Redesigning a minibinder against a bacterial four helix bundle protein

The target is a four helix bundle protein from bacteria.

Target sequence: MRYENLEVWQRSFRLSIKIYKTFEQLKDFGLKDQMCRASVSVPSNIAEGFERESDKEKARFLVIAKGSLGELKTQLMIATELAYISKEDSLLIINECELIGKMLGSLIRTLKSCS

Starting binder sequence: SYEERLFEAMREHVAALKVEPDAGDRLEDGSGGREEYRQALADFEKAERALAKAMREYVASQN

Backbone model:
Amino acid sequence: MRYENLEVWQRSFRLSIKIYKTFEQLKDFGLKDQMCRASVSVPSNIAEGFERESDKEKARFLVIAKGSLGELKTQLMIATELAYISKEDSLLIINECELIGKMLGSLIRTLKSCS
Amino acid sequence: SYEERLFEAMREHVAALKVEPDAGDRLEDGSGGREEYRQALADFEKAERALAKAMREYVASQN
């Protein structure tokens, strides 16, 4: 698939796997489910955006993906305060969320400038 | 393999994500109906559960 070759998609897909692995043993099932859902929403919306033909529709789904990163980052900060994850491990994952978010922001700006 | 199943589940999740928002848009503009949207939502939720299962199986296989 075309989107599977995009670095931003590959990073977001690996991020989803990292979230599932990191919280595999977490017993707070509500928070675990929310983080896992937010994490897979990122690569799925990136993929959907690149399947769309118009720049407006591409941007629509990339904005949704960026919003899911914000949700995940907030949930990671909550998990850190509850001591479900170390501050060091949480910061590494949050930094990857921020990098993916910057990549999405750049793509969104490009798509808007071409419309 | 577990990796192949994970990629297949991701592709199906993306395919369901195409249908659900489009059905929602058609409901909002009146060109589609509530039953069409309900079915698209049910299909998306099924694909979402399948992806979660495939992800958990993949992660477990790496332990």

All structures here are computed, and whether a change helps or hurts binding is a prediction that no measurement has checked.

1. What happens when the binder takes Leu6 to Phe, Lys18 to Arg and Arg56 to Phe together? The modelled interaction gets much weaker. In the starting design, Leu6 and Lys18 on the first helix meet the target's Phe13, Glu48 and Glu51, while Arg56 on the second rests against its Tyr20. The candidate cannot be placed reliably on the target, and no single replacement can be blamed. The starting design remains the baseline.

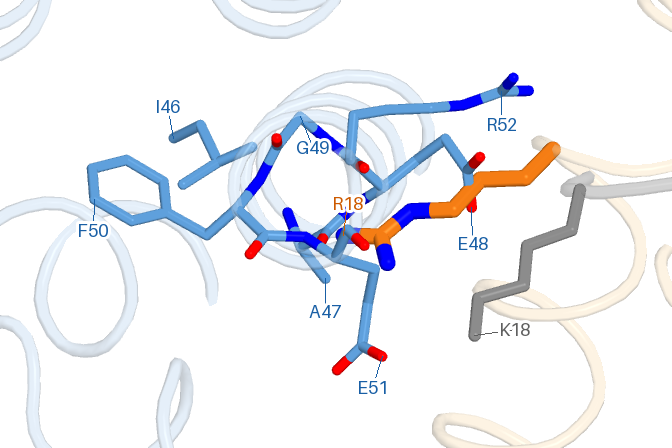
Lys18 to Arg is overlaid on the earlier pose near target Glu48, Glu51 and Arg52, with the old side chain gray, the new one orange and the target blue. Here and below, any dashes link polar atoms that lie close in one sampled model; the discussion ignores those that don't recur across predictions.

2. How do Met10 to Phe, Ala15 to Lys and Lys18 to Arg fare on the first helix? They strengthen the modelled interaction and enter the baseline. Met10 touched only the target's Phe13, whereas Phe10 also reaches Tyr3, Trp9, Pro43, Ser44 and Ala47, an aromatic-rich patch that should suit a ring. Arg18 keeps the salt bridge to target Glu51 and adds one to Glu48, while Lys15 makes no lasting contact. Binder Pro21 and Asp25 lose touch with target Phe61 and Arg60. The new ring looks important, but this candidate cannot separate the replacements.

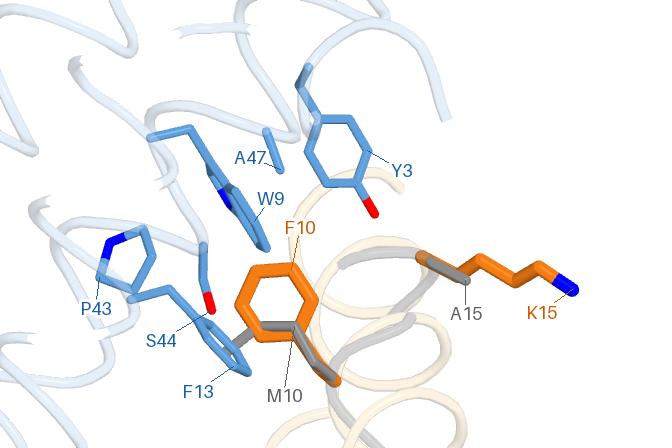
Met10 to Phe and Ala15 to Lys are shown with target Tyr3, Trp9, Phe13, Pro43, Ser44 and Ala47.

3. What about Arg18 to Lys, combined with Val59 to Trp and Gln62 to Glu on the second helix? The predicted interaction is far weaker, so the baseline stands. Arg18 had paired with the target's Glu48 and Glu51, Val59 lay against its Tyr20 and Lys21, and Gln62 grazed that same lysine. Tryptophan may be too bulky for the valine's place, but with several changes and no trustworthy bound structure, that is a guess.

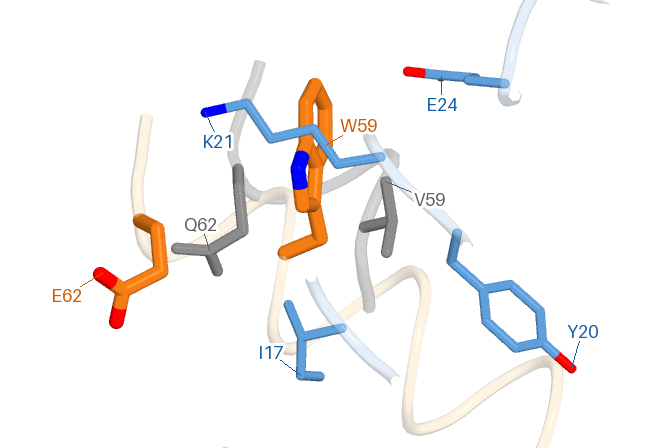
Val59 to Trp and Gln62 to Glu appear beside target Ile17, Tyr20, Lys21 and Glu24.

4. What does Asp22 to Leu do by itself? The modelled interaction stays about the same, and the replacement is not kept. In the baseline, this first-helix aspartate only brushes the target's Arg52. Leucine removes the negative charge and finds no steady partner, so there seems to be little lost or gained.

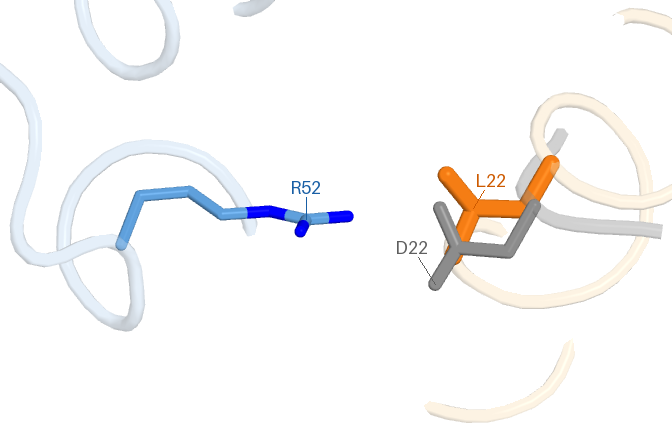
Asp22 to Leu is drawn with target Arg52.

5. How does the binder respond to Glu20 to Trp? Its modelled interaction gets stronger, and Trp20 is carried forward. Neither side chain makes sustained contact with the target from this first-helix position, so direct contacts do not explain the result. Nearby, binder Pro21 regains its packing against target Phe61, and binder Asp25 its salt bridge to target Arg60. The replacement may act indirectly, by changing how this end of the helix sits.

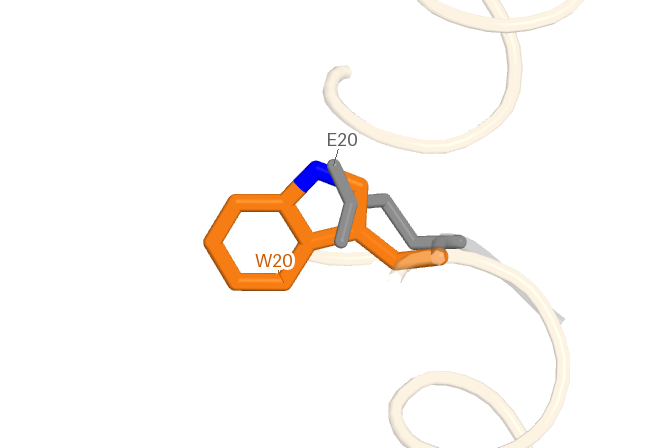
Glu20 to Trp is shown with no target residue near enough to draw.

6. Does Ala52 to Ser, on the second helix, make a difference? Yes, the computed interaction strengthens, and Ser52 joins the baseline. Alanine scarcely reached the target's Tyr20, while serine forms a hydrogen bond with it. A small hydroxyl-bearing side chain is a reasonable partner for tyrosine, although the appearance of that bond does not prove it causes the gain.

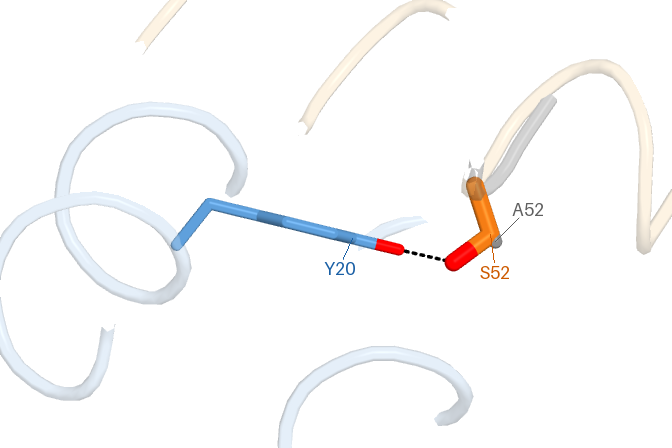
Ala52 to Ser is seen next to target Tyr20.

7. What comes of combining Phe10 to Leu, Leu17 to Val and Val59 to Tyr? The modelled interaction weakens sharply, and the candidate is dropped. In the baseline, Phe10 occupies the patch around target Trp9 and Phe13, Leu17 lies on target Ser44 and Asn45, and Val59 meets target Tyr20, Lys21 and Glu24. No dependable arrangement emerges for the new complex. Shrinking the first-helix residues could leave gaps and enlarging position 59 could cause crowding, but these effects cannot be told apart.

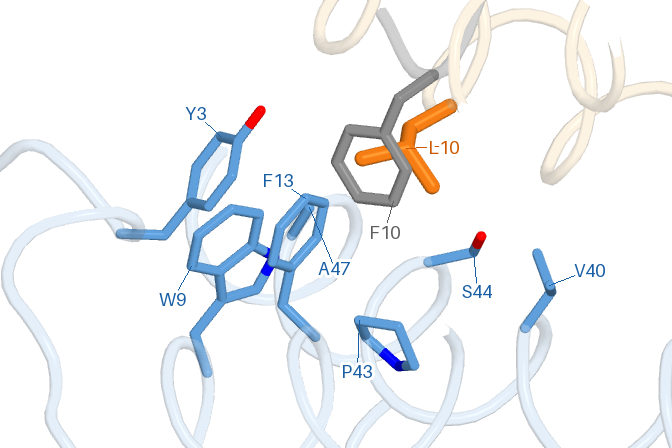
Phe10 to Leu is pictured among target residues including Tyr3, Trp9, Phe13 and Pro43.

8. Where does Met55 to Arg lead? It gives a much weaker modelled interaction, so methionine stays. From the second helix, Met55 nestles against the target's Ser16, Ile17 and Tyr20, a largely nonpolar surface. With arginine there, the binder has no convincing placement. Both side chains are long and flexible, so the likely problem is burying a charge where nothing balances it.

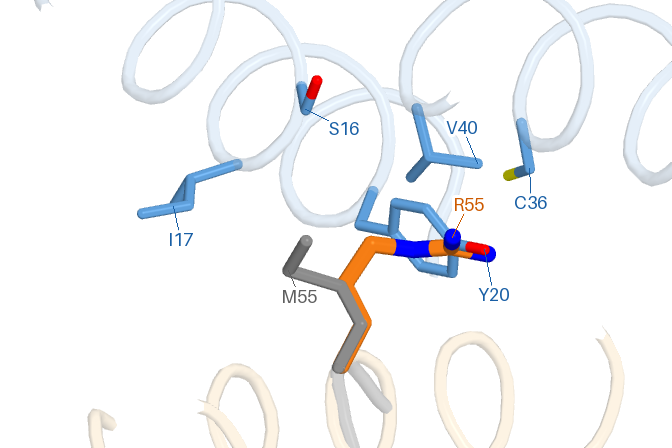
Met55 to Arg is superimposed on the earlier pose, with target Ser16, Ile17, Tyr20, Cys36 and Val40.

9. What is the effect of Phe7 to Leu, early in the first helix? The predicted interaction gets weaker, and the baseline keeps Phe7. Both residues lean on the target's Phe13, so the contact partner alone does not account for the difference. An aromatic ring may simply offer Phe13 a broader, better-matched surface than leucine's smaller branched chain.

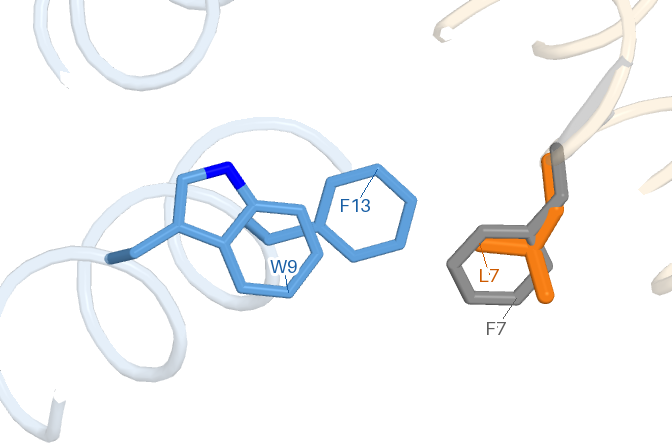
Phe7 to Leu is displayed with target Trp9 and Phe13.

10. How does Val59 to His perform alone? The modelled interaction becomes far weaker, and valine is retained. Val59 fits against the target's Tyr20, Lys21 and Glu24, whereas the histidine candidate yields no credible complex. This time the loss belongs to one replacement. The site appears to prefer a compact nonpolar group to a larger, more polar ring, which also casts suspicion on the tryptophan and tyrosine in candidates 3 and 7.

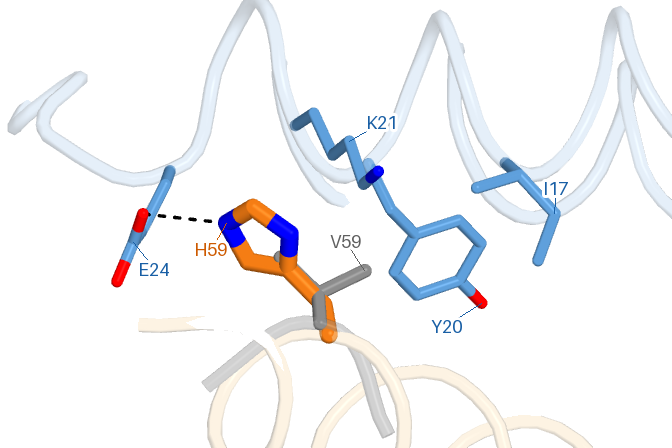
Val59 to His appears with target Ile17, Tyr20, Lys21 and Glu24.

11. What follows from Ser52 to Gly? The computed interaction is essentially unchanged, and the baseline keeps serine. Glycine gives up the hydrogen bond to target Tyr20 and makes only glancing contact with it. That bond therefore seems dispensable, which argues against the simplest reading of candidate 6. The contacts leave open why serine outdoes alanine while glycine matches serine.

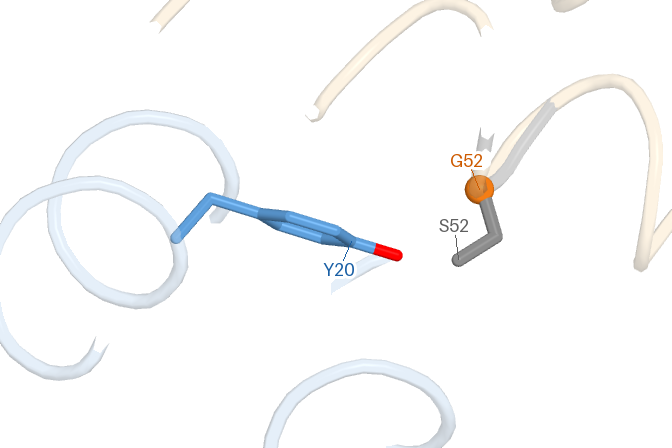
Ser52 to Gly is drawn beside target Tyr20.

12. What if Leu6 to Asp, Arg11 to Gln and Val59 to Leu come together? A large drop in the modelled interaction follows, and none is adopted. Leu6 had rested on target Phe13, Arg11 skimmed target Tyr3 and Glu4, and Val59 sat against target Tyr20, Lys21 and Glu24. The candidate's position is too uncertain to reveal new contacts. A charge beside Phe13 or a longer side chain at position 59 could be responsible, but neither is tested alone.

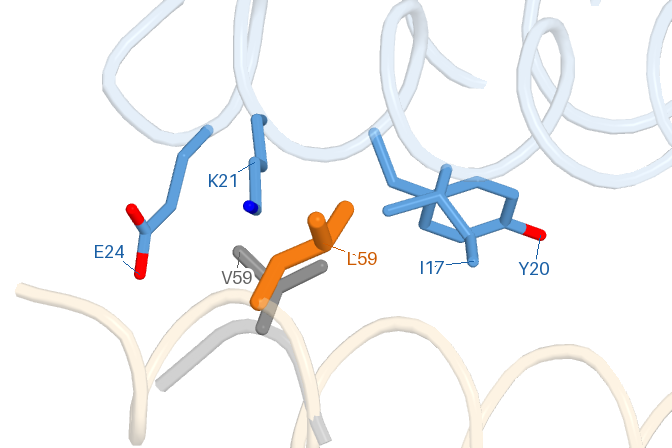
Val59 to Leu is laid over the earlier pose, near target Ile17, Tyr20, Lys21 and Glu24.

13. How does Leu17 to Arg play out on the first helix? The modelled interaction weakens, so leucine remains. Leu17 packed against the target's Ser44 and Asn45. Arginine still touches Ser44, hydrogen bonds to Asn45 and adds a salt bridge to target Glu48. However, binder Val14 loses its packing with Ser44 and Glu48, while binder Arg18 loses its packing with Glu48 and comes near the target's positively charged Arg52. The new polar contacts apparently fail to repay this disturbance to the neighbours.

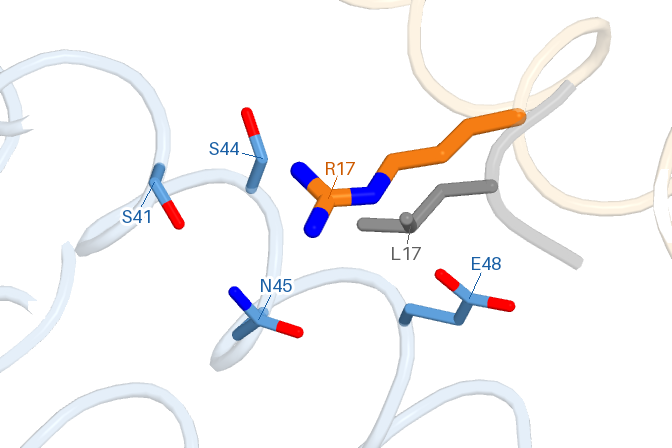
Leu17 to Arg is shown with target Ser41, Ser44, Asn45 and Glu48.

14. What happens with Phe10 to Met, which restores the starting residue? The predicted interaction is much weaker, and Phe10 stays. The ring had spanned the target's Tyr3, Trp9, Phe13, Pro43, Ser44 and Ala47, and without it no reliable binding arrangement is found. This isolates the value of phenylalanine in the current baseline, probably as a broad, rigid packing surface. The starting design did form a modelled interface with Met10, so the size of the penalty may depend on the surrounding sequence.

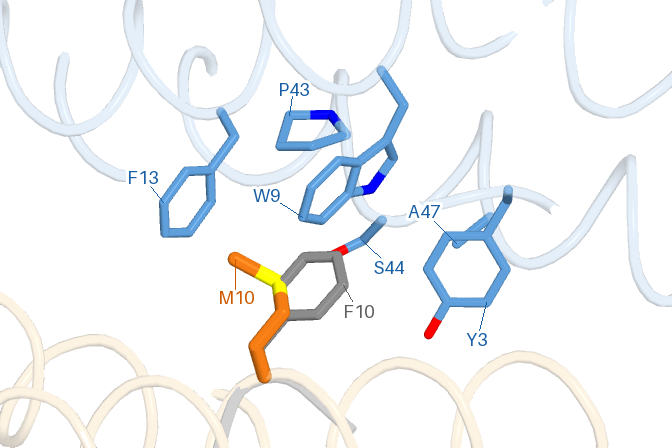
Phe10 to Met is seen among target Tyr3, Trp9, Phe13, Pro43, Ser44 and Ala47.

15. What does Gln62 to Glu do on its own? The modelled interaction holds roughly level, leaving the baseline as it is. Near the end of the second helix, glutamine's packing against target Lys21 becomes a salt bridge, and binder Arg11 picks up contact with target Met1. Competition from water may limit the value of this charge pair. The result also suggests that Glu62 was not the main trouble in candidate 3.

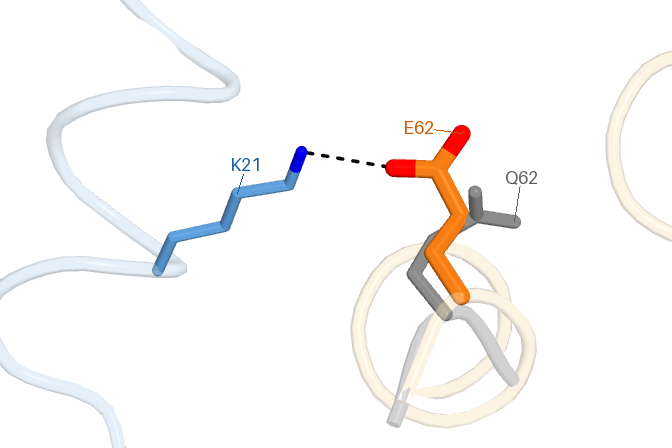
Gln62 to Glu is pictured with target Lys21.

16. How does Pro21 to Phe fare, late in the first helix? The modelled interaction gets stronger, and this candidate becomes the baseline. Proline touched only the target's Phe61, while phenylalanine also covers its Arg60 and Ile64. Elsewhere, binder Ser52 gains packing against target Tyr20, a backbone hydrogen bond between binder Arg18 and target Arg52 disappears, and binder Asp25 approaches the similarly charged target Glu57. Wider packing plausibly outweighs those costs, and removing proline may also favor the helix.

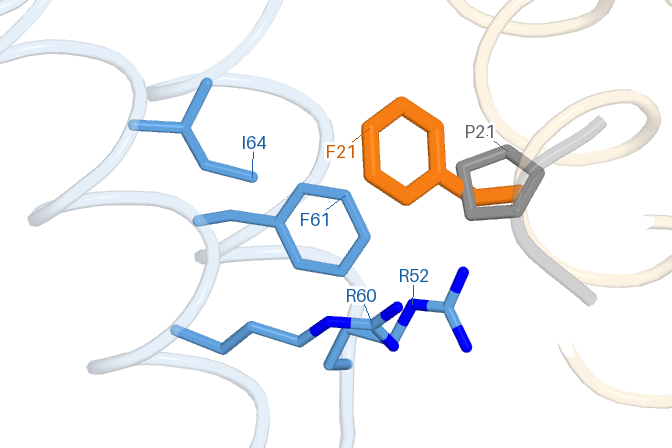
Pro21 to Phe is shown with target Arg52, Arg60, Phe61 and Ile64.

Candidate 16 is the best design overall, with a far stronger predicted interaction than the start. It carries Met10 to Phe, Ala15 to Lys, Lys18 to Arg, Glu20 to Trp, Pro21 to Phe and Ala52 to Ser.

Final binder sequence: SYEERLFEAFREHVKALRVWFDAGDRLEDGSGGREEYRQALADFEKAERALSKAMREYVASQN

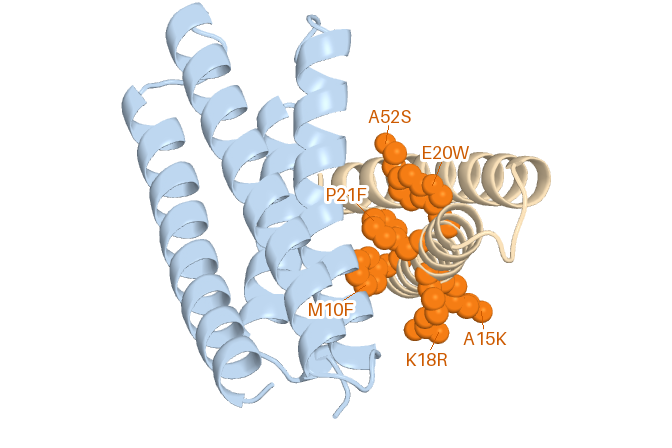
The whole final complex shows the target in pale blue and the binder in pale orange, with side chains that differ from the start as orange spheres.

For this target, the predictions favor aromatic residues along the binder's first helix: Phe7 against target Phe13, Phe10 across the patch around target Tyr3, Trp9 and Phe13, and Phe21 against target Arg60, Phe61 and Ile64. Between them, nonpolar Val14 and Leu17 cover the surface around target Ser44 and Glu48, and binder His13 hydrogen bonds to that serine. Binder Arg18, Asp22 and Asp25 supply charges that complement target Glu48, Glu51, Arg52 and Arg60. Binder Trp20 is favored too, apparently indirectly.

On the second helix, the predictions favor nonpolar Met55 and compact Val59 around target Ile17, Tyr20 and Lys21, with serine or glycine at binder position 52. They argue against giving up the rings at binder positions 7 and 10, putting arginine at 17 or 55, and enlarging 59, although only histidine was tested there alone. An extra salt bridge is not enough to strengthen predicted binding, especially when it comes at the expense of existing packing.